# A nanobody against a DUF3168 domain protein, swap by swap

The target was a DUF3168 domain-containing protein from Oscillospiraceae.

Target sequence: MKEPKDVRAILTATGLPVAYRMWEEGKSPDPPFCVYYAGQANNMAADGVVYFSAQRYTIELYTDAKEPETEALVERALTAAGIYWTKDETYIESEHMHEIIYEIEV

Starting nanobody, numbered sequentially rather than by an antibody scheme: QVQLQESGGGLVQPGGSLRLSCAASGTDIELNLMGWYRQAPGKERELVASIRSSGLIGYAESVEGRFTISRDNVKNTLYLQMNSLKPEDTAMYYCRDRETFSWGQGTQVTVSS

Predicted complex (target, then binder):
Amino acid sequence: MKEPKDVRAILTATGLPVAYRMWEEGKSPDPPFCVYYAGQANNMAADGVVYFSAQRYTIELYTDAKEPETEALVERALTAAGIYWTKDETYIESEHMHEIIYEIEV
Amino acid sequence: QVQLQESGGGLVQPGGSLRLSCAASGTDIELNLMGWYRQAPGKERELVASIRSSGLIGYAESVEGRFTISRDNVKNTLYLQMNSLKPEDTAMYYCRDRETFSWGQGTQVTVSS
Repeated sequence: MKEPKDVRAILTATGLPVAYRMWEEGKSPDPPFCVYYAGQANNMAADGVVYFSAQRYTIELYTDAKEPETEALVERALTAAGIYWTKDETYIESEHMHEIIYEIEV
Repeated sequence: QVQLQESGGGLVQPGGSLRLSCAASGTDIELNLMGWYRQAPGKERELVASIRSSGLIGYAESVEGRFTISRDNVKNTLYLQMNSLKPEDTAMYYCRDRETFSWGQGTQVTVSS
């Protein structure tokens, strides 16, 4: 049996505020903060039997300025946990925030 | 099961415009985080624009003010309007459903005089 890594615990250890999927209305902290959410499970099966499964997550880091040291907190925590990550970035003009997006499998 | 089919690429002169389309099936683009990515020869694939179910939109710095992402939820189709195109915008452009981690096959955009 494969135990999934605890993504929330990894992110909480960075000291950044963390929520699953979204913050409750009116309760979002000021940047920087994280949200994370699971995607669909990645299963491989033959004859109706699943013989491997991996859980994908998206982690979104929001900052109000470009903050490489804040990004490094998340990246070091993921790397220390043995999690391969990829990274993209956009700017959300309506919210005046950088959005850094990590995709992982655990 | 999820299928994403890009179209609208082509050859255009610098300063020109193109509109890319991504017809989706097997997924509901209104409910998912959708994005356009591009990959130039010899470079990594990079996120260009994203749109959330909420309607929040993000752009990469390199395209902000020139590209516009939008969607038609009735047609289940994602769009990328590309204006003021530059040679550095030359790439294969991909549609992605980020909820299902699904990719389209891509459409080529070439900006050359």

The structures and outcomes here all came from computation, and none was checked by experiment.

## CDR3 and the target's strands

For the nanobody swaps arginine 98 to threonine and phenylalanine 101 to aspartate, the model expected binding to fall. In CDR3, Arg98 had rested on the target's Ile101 and formed a salt bridge with Glu103, while Phe101 lay against Gly39, Arg56 and Glu103. Thr98 instead met the target's Tyr37, Thr58 and Arg56, and Asp101 paired with Arg56 alone. The new salt bridge apparently could not replace the old one plus the ring's broad coverage. The starting design remained the reference, the best design so far.

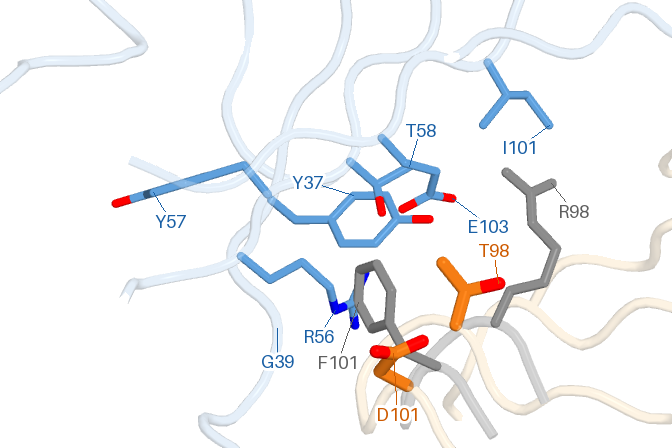
Arginine 98 to threonine and phenylalanine 101 to aspartate near target Arg56, Ile101 and Glu103, with old side chains gray, new ones orange and target residues blue. Dashes in these pictures mark polar contacts in a single prediction; a bond that most other predictions lack is treated as absent in the text.

Modeling suggested that, with arginine 98 to leucine and glutamate 99 to lysine, the binder lost affinity. Leu98 still touched the target's Ile101 and gained a backbone hydrogen bond with Thr58, but had no charge to offer Glu103. Lys99 put a positive charge near the target's Arg21, which glutamate had only brushed. At the target's Asp88, a hydrogen bond from framework Tyr37 replaced one from Leu47. The poorer charge matching plausibly explained the loss.

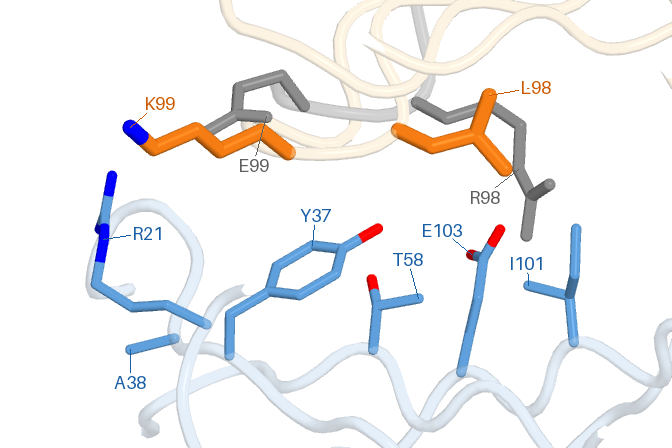
Arginine 98 to leucine and glutamate 99 to lysine, near target Arg21, Ile101 and Glu103.

## CDR2 and the acidic patch

My read of the prediction for arginine 52 to tyrosine with isoleucine 57 to methionine, both in CDR2, was a probable loss in affinity. Arg52 had formed salt bridges with the target's Glu60 and Glu99 and a hydrogen bond with Tyr62. Tyrosine hydrogen-bonded to Tyr62 and Glu99, but a neutral ring likely suited this acidic patch less well. Binder residue 57 only grazed the target in either form.

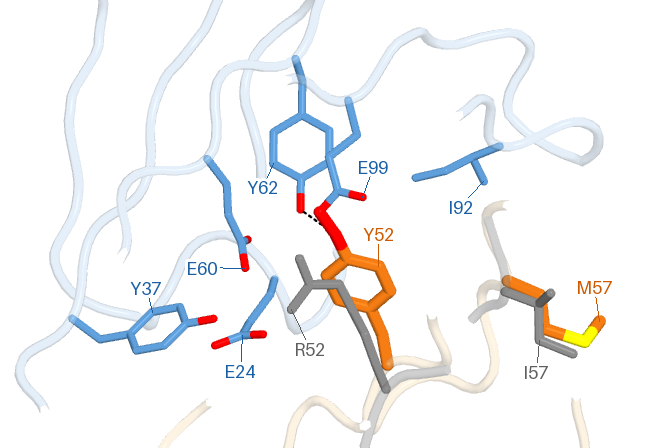
Arginine 52 to tyrosine and isoleucine 57 to methionine, near target Glu60, Tyr62 and Glu99.

## Around the target's Tyr37, Glu103 and Tyr91

The computed binding call for leucine 33 to proline with arginine 96 to histidine was no real change. In CDR1, Pro33 settled against the target's Tyr37, which leucine had hardly reached. In CDR3, His96 reduced arginine's salt bridge with the target's Glu103 to a hydrogen bond. A gain may have offset a loss, or neither mattered much. The reference stayed.

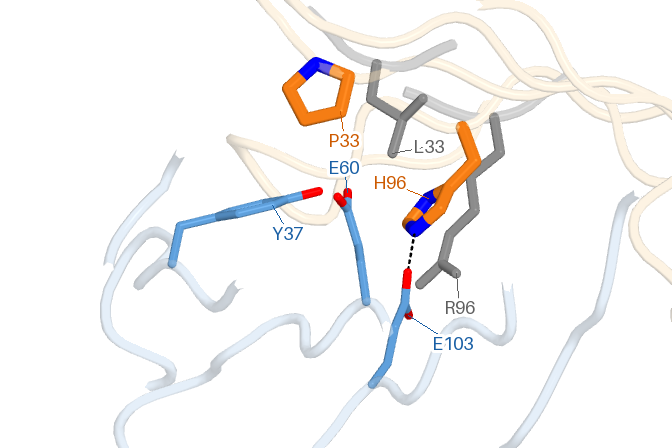
Leucine 33 to proline and arginine 96 to histidine, with target Tyr37, Glu60 and Glu103.

With tyrosine 59 to tryptophan and threonine 100 to glutamine, the modeled complex seemed more loosely bound. Trp59 in CDR2 kept the main-chain hydrogen bond to the target's Tyr91 and added packing there, while Gln100 in CDR3 stayed peripheral. The binder's Glu99 also settled on the target's Tyr37, and framework Glu64 no longer sat close to the target's like-charged Glu93. These favorable-looking changes did not explain the result.

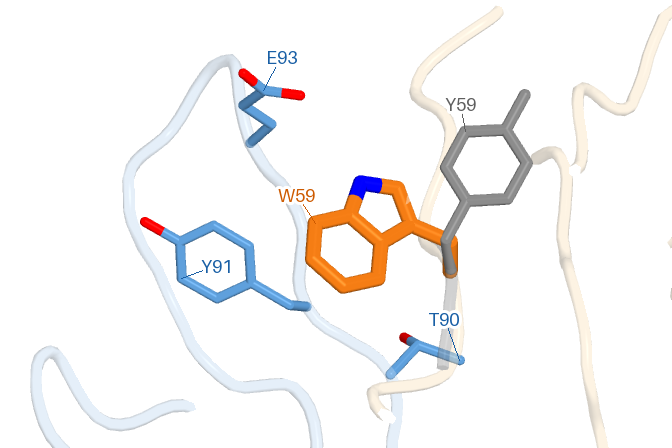
Tyrosine 59 to tryptophan, beside target Thr90, Tyr91 and Glu93.

Owing to tyrosine 59 to lysine together with phenylalanine 101 to tyrosine, the complex was predicted to strengthen. Lys59 preserved the main-chain bond to the target's Tyr91, and its charge may have suited the acidic surroundings. Tyr101 covered the target's Gly39, Arg56 and Glu103 as before, adding hydrogen bonds to the backbone and side chain of Thr58. Either swap could have been responsible, and both entered the new reference.

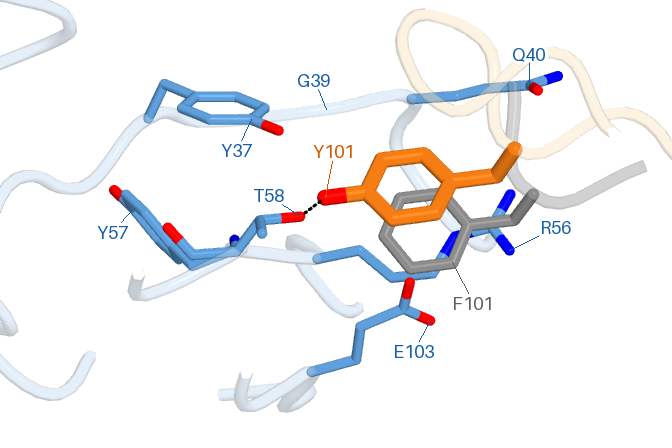
Phenylalanine 101 to tyrosine, among target Gly39, Arg56, Thr58 and Glu103.

## Charge around the target's glutamates

For serine 50 to arginine, the model expected binding to drop. The binder's Ser50 had scarcely touched the target's Glu99, whereas arginine formed a salt bridge with it, so the contacts alone did not account for the loss. Perhaps a second bulky cation crowded a site that the binder's Arg52 already served.

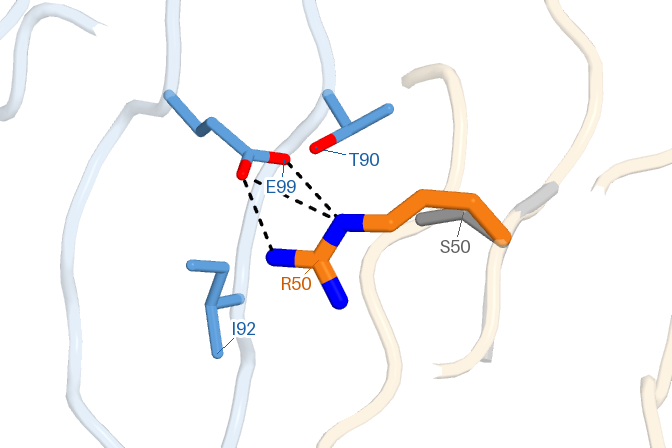
Serine 50 to arginine, near target Thr90, Ile92 and Glu99.

Modeling suggested that arginine 52 to glutamine with isoleucine 57 to leucine cost the binder affinity. Gln52 hydrogen-bonded to the target's Tyr62 and Glu99 but made no salt bridges, and Leu57 remained marginal. The binder's Arg98, which in this reference paired with the target's Glu60, lost that link, and Leu47 lost its backbone bond to the target's Asp88. As with tyrosine, hydrogen bonding seemed a poor substitute for charge at 52.

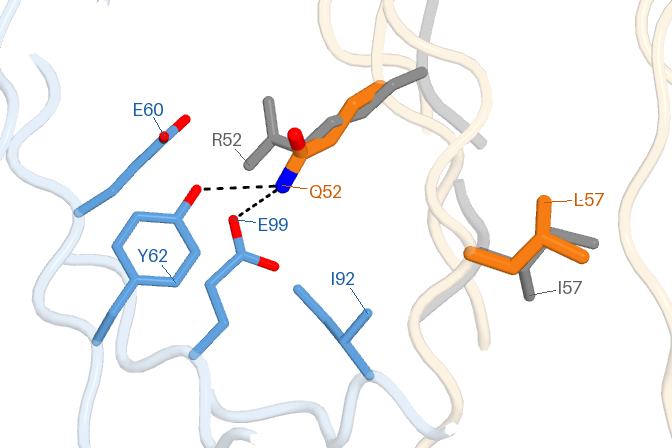
Arginine 52 to glutamine and isoleucine 57 to leucine, near target Glu60, Tyr62 and Glu99.

I read the prediction for arginine 52 to glycine with arginine 98 to asparagine as a probable large loss in affinity. Gly52 made no lasting contact, and Asn98 gave up the target's Glu60 and Ile101, merely skimming Thr58 and Glu103. The binder's Leu47 again lost its bond to the target's Asp88. Removing both arginines left the target's Glu60 and Glu99 without their positive partners, which likely explained the size of the drop.

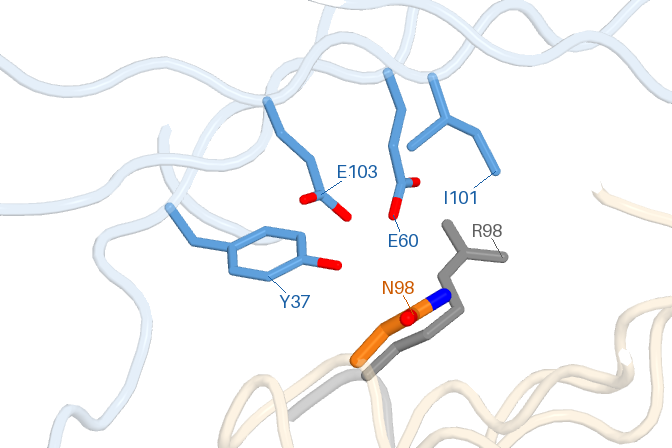
Arginine 98 to asparagine, near target Glu60, Ile101 and Glu103.

The predicted call for leucine 56 to methionine with arginine 96 to glutamine was a loss of binding. Met56 in CDR2 lay against the target's Ile92 and Glu95, just as leucine had. Gln96 lost touch with the target, escaping the like charge of Arg56 but surrendering the salt bridge with Glu103. That lost pairing was the likelier cause.

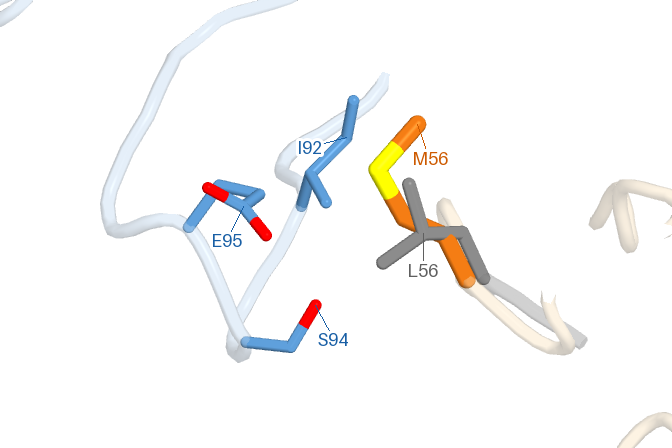
Leucine 56 to methionine, beside target Ile92, Ser94 and Glu95.

With arginine 52 to lysine and serine 53 to proline, the modeled complex seemed more tightly bound. Lys52 reproduced arginine's salt bridges with the target's Glu60 and Glu99 and its hydrogen bond to Tyr62. Binder residue 53 had no stable contact before or after, so the contacts offered no explanation. Lysine may have fitted better, or proline may have stiffened CDR2. This variant became the reference.

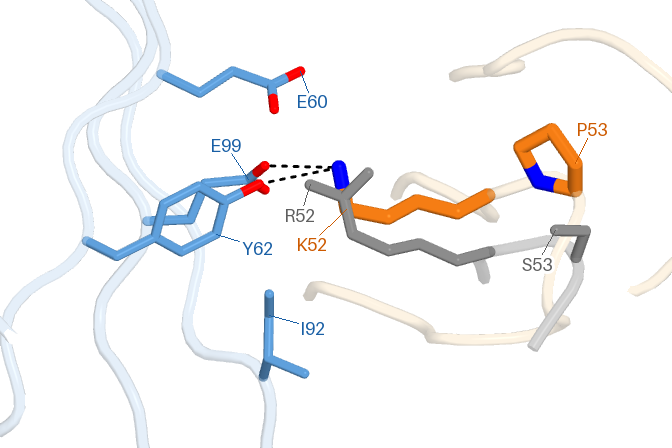
Arginine 52 to lysine and serine 53 to proline, near target Glu60, Tyr62 and Glu99.

## CDR3 around the target's Arg56 and Glu103

Owing to arginine 96 to phenylalanine and tyrosine 101 to leucine, the complex was predicted to weaken greatly. Phe96 found no steady partner in place of the target's Glu103. Leu101 touched only the target's Arg56, abandoning Gly39, Thr58 and Glu103, and the binder's Lys52 lost its bond to the target's Tyr62. Giving up the charge pair and the ring's footprint together probably undermined CDR3's hold.

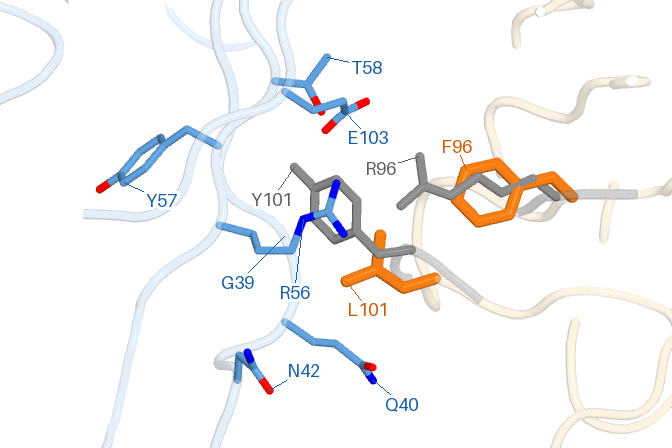
Arginine 96 to phenylalanine and tyrosine 101 to leucine, near target Arg56, Thr58 and Glu103.

For arginine 96 to tyrosine with glutamate 99 to leucine, the model expected weaker binding. Tyr96 leaned on the target's Glu103 and hydrogen-bonded to it, without arginine's charge. The binder's Glu99 had formed a salt bridge with the target's Arg21 in this reference, and leucine traded that for a main-chain bond to Gln40. Other contacts shifted around the target's Asp88 and Thr58, but the lost salt bridges seemed the simplest explanation.

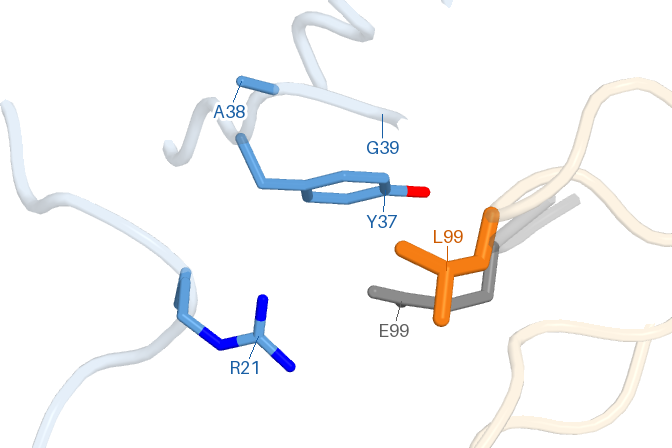
Glutamate 99 to leucine, near target Arg21, Tyr37 and Gly39.

## CDR1 and the interface rim

Modeling suggested that, upon swapping leucine 33 to asparagine, the binder gained affinity. Leucine had only grazed the target's Tyr37 and Glu60, while asparagine hydrogen-bonded to Tyr37. A small amide apparently suited this polar spot, even though the binder's Lys52 lost its bond to the target's Tyr62. Made alone, this swap could take the credit, and it joined the reference.

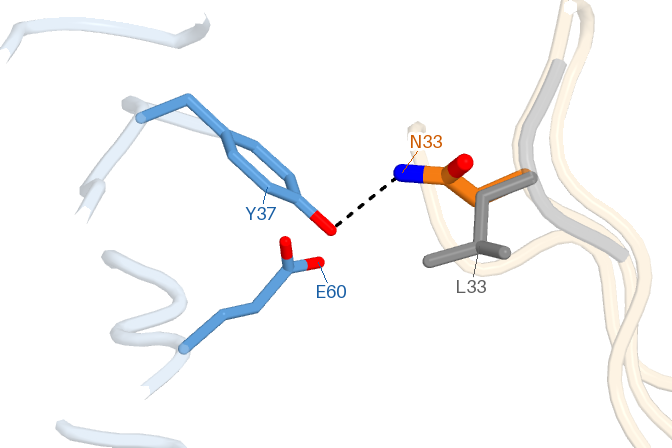
Leucine 33 to asparagine, with target Tyr37 and Glu60.

My read of the model on methionine 34 to isoleucine with serine 54 to threonine was a probable loss in affinity. Neither position, in CDR1 and CDR2 respectively, held a contact before or after. The binder's Lys52 regained the target's Tyr62, while Tyr101 lost its bond to the backbone of the target's Thr58. Any effect was presumably indirect.

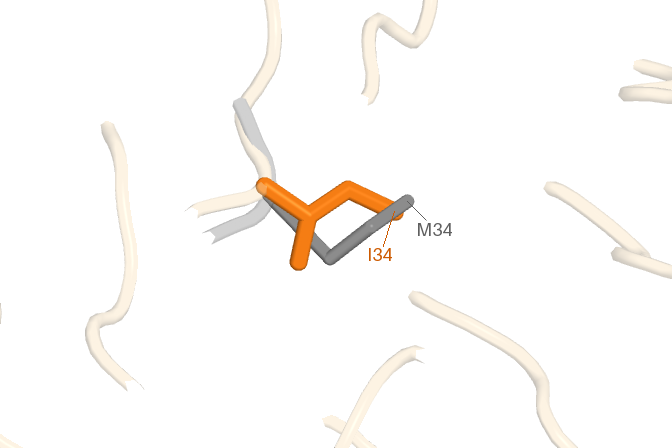
Methionine 34 to isoleucine, with no target residue near enough to draw.

The computed call for tyrosine 101 to phenylalanine was essentially unchanged binding. The ring still covered the target's Gly39, Arg56 and Glu103, though the hydrogen bonds to Thr58 disappeared. This suggested that the ring mattered more than the hydroxyl, and cautioned against crediting tyrosine for the earlier gain alongside Lys59. The reference kept Tyr101.

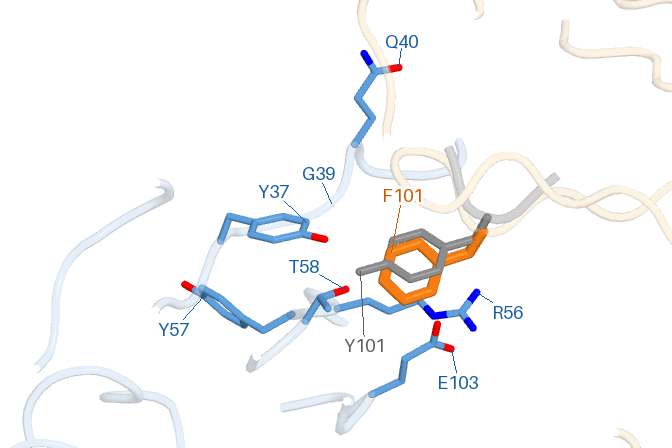
Tyrosine 101 to phenylalanine, among target Gly39, Arg56, Thr58 and Glu103.

With methionine 34 to isoleucine and threonine 100 to aspartate, the modeled complex seemed about as tightly bound as the reference. Ile34 stayed clear of the target, and Asp100 lost threonine's faint touch on the target's Gln40. Among other shifts, the binder's Arg98 reached the target's Thr58 and Glu99, and Tyr101 lost its bond to the Thr58 backbone. Neither swap was kept.

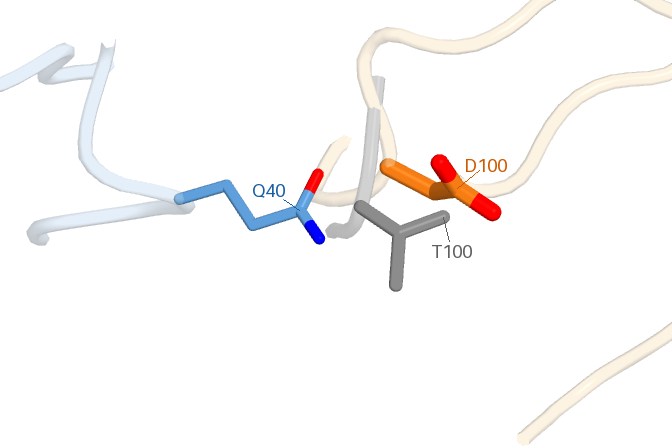
Threonine 100 to aspartate, near target Gln40.

After serine 54 to threonine alone, the complex was predicted to hold much as before, and the reference stood. Neither side chain engaged the target. The earlier loss alongside Ile34 may therefore have required the combination, since each swap appeared tolerable in another setting.

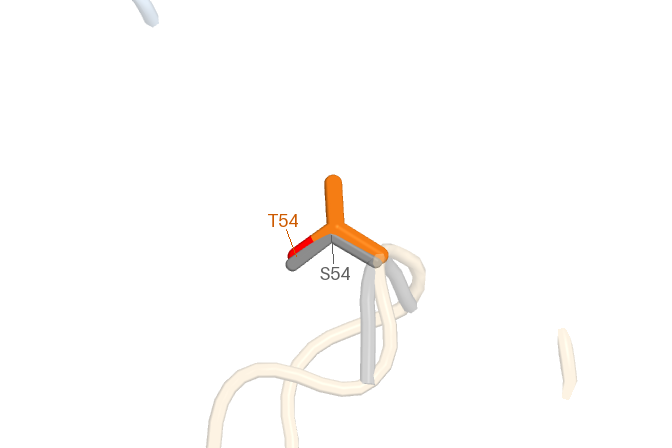
Serine 54 to threonine, with no target residue near enough to draw.

## What this target wants

The best design carried Asn33, Lys52, Pro53, Lys59 and Tyr101. It was predicted to bind far better than the starting nanobody, with a confidently modeled interface.

Final sequence: QVQLQESGGGLVQPGGSLRLSCAASGTDIELNNMGWYRQAPGKERELVASIKPSGLIGKAESVEGRFTISRDNVKNTLYLQMNSLKPEDTAMYYCRDRETYSWGQGTQVTVSS

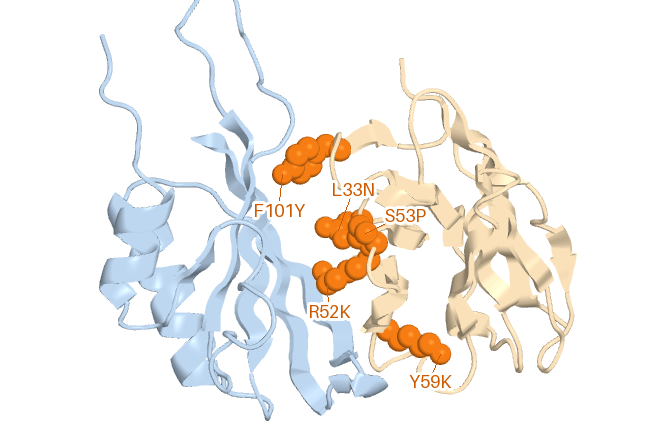
The final complex, with the target pale blue, the binder pale orange and side chains that differ from the start as orange spheres.

The predictions favored a binder that matched the target's charges: lysine or arginine at 52 for Glu60 and Glu99, arginine at 96 for Glu103, and glutamate at 99 for Arg21. They also favored arginine at 98, lying on the target's Ile101, although its charge partner varied. Replacements at these positions always came with a second swap, so their individual roles remained inferences.

Beyond charge, the models favored an aromatic ring at 101 over the target's Gly39, Arg56 and Glu103, and asparagine at 33 to bond with the target's Tyr37. Position 59 held the target's Tyr91 through its main chain, with lysine in the best design. Leu47 on the target's Asp88 and Thr90, and Leu56 on its Glu95, rounded out the interface.

The predictions argued against neutral residues at 52 or 98, lysine or leucine at 99, and aspartate or leucine at 101. At 96, histidine was the only replacement that appeared without a loss. Extra positive charge was not automatically welcome either: arginine at 50 made a new salt bridge and still lowered predicted binding.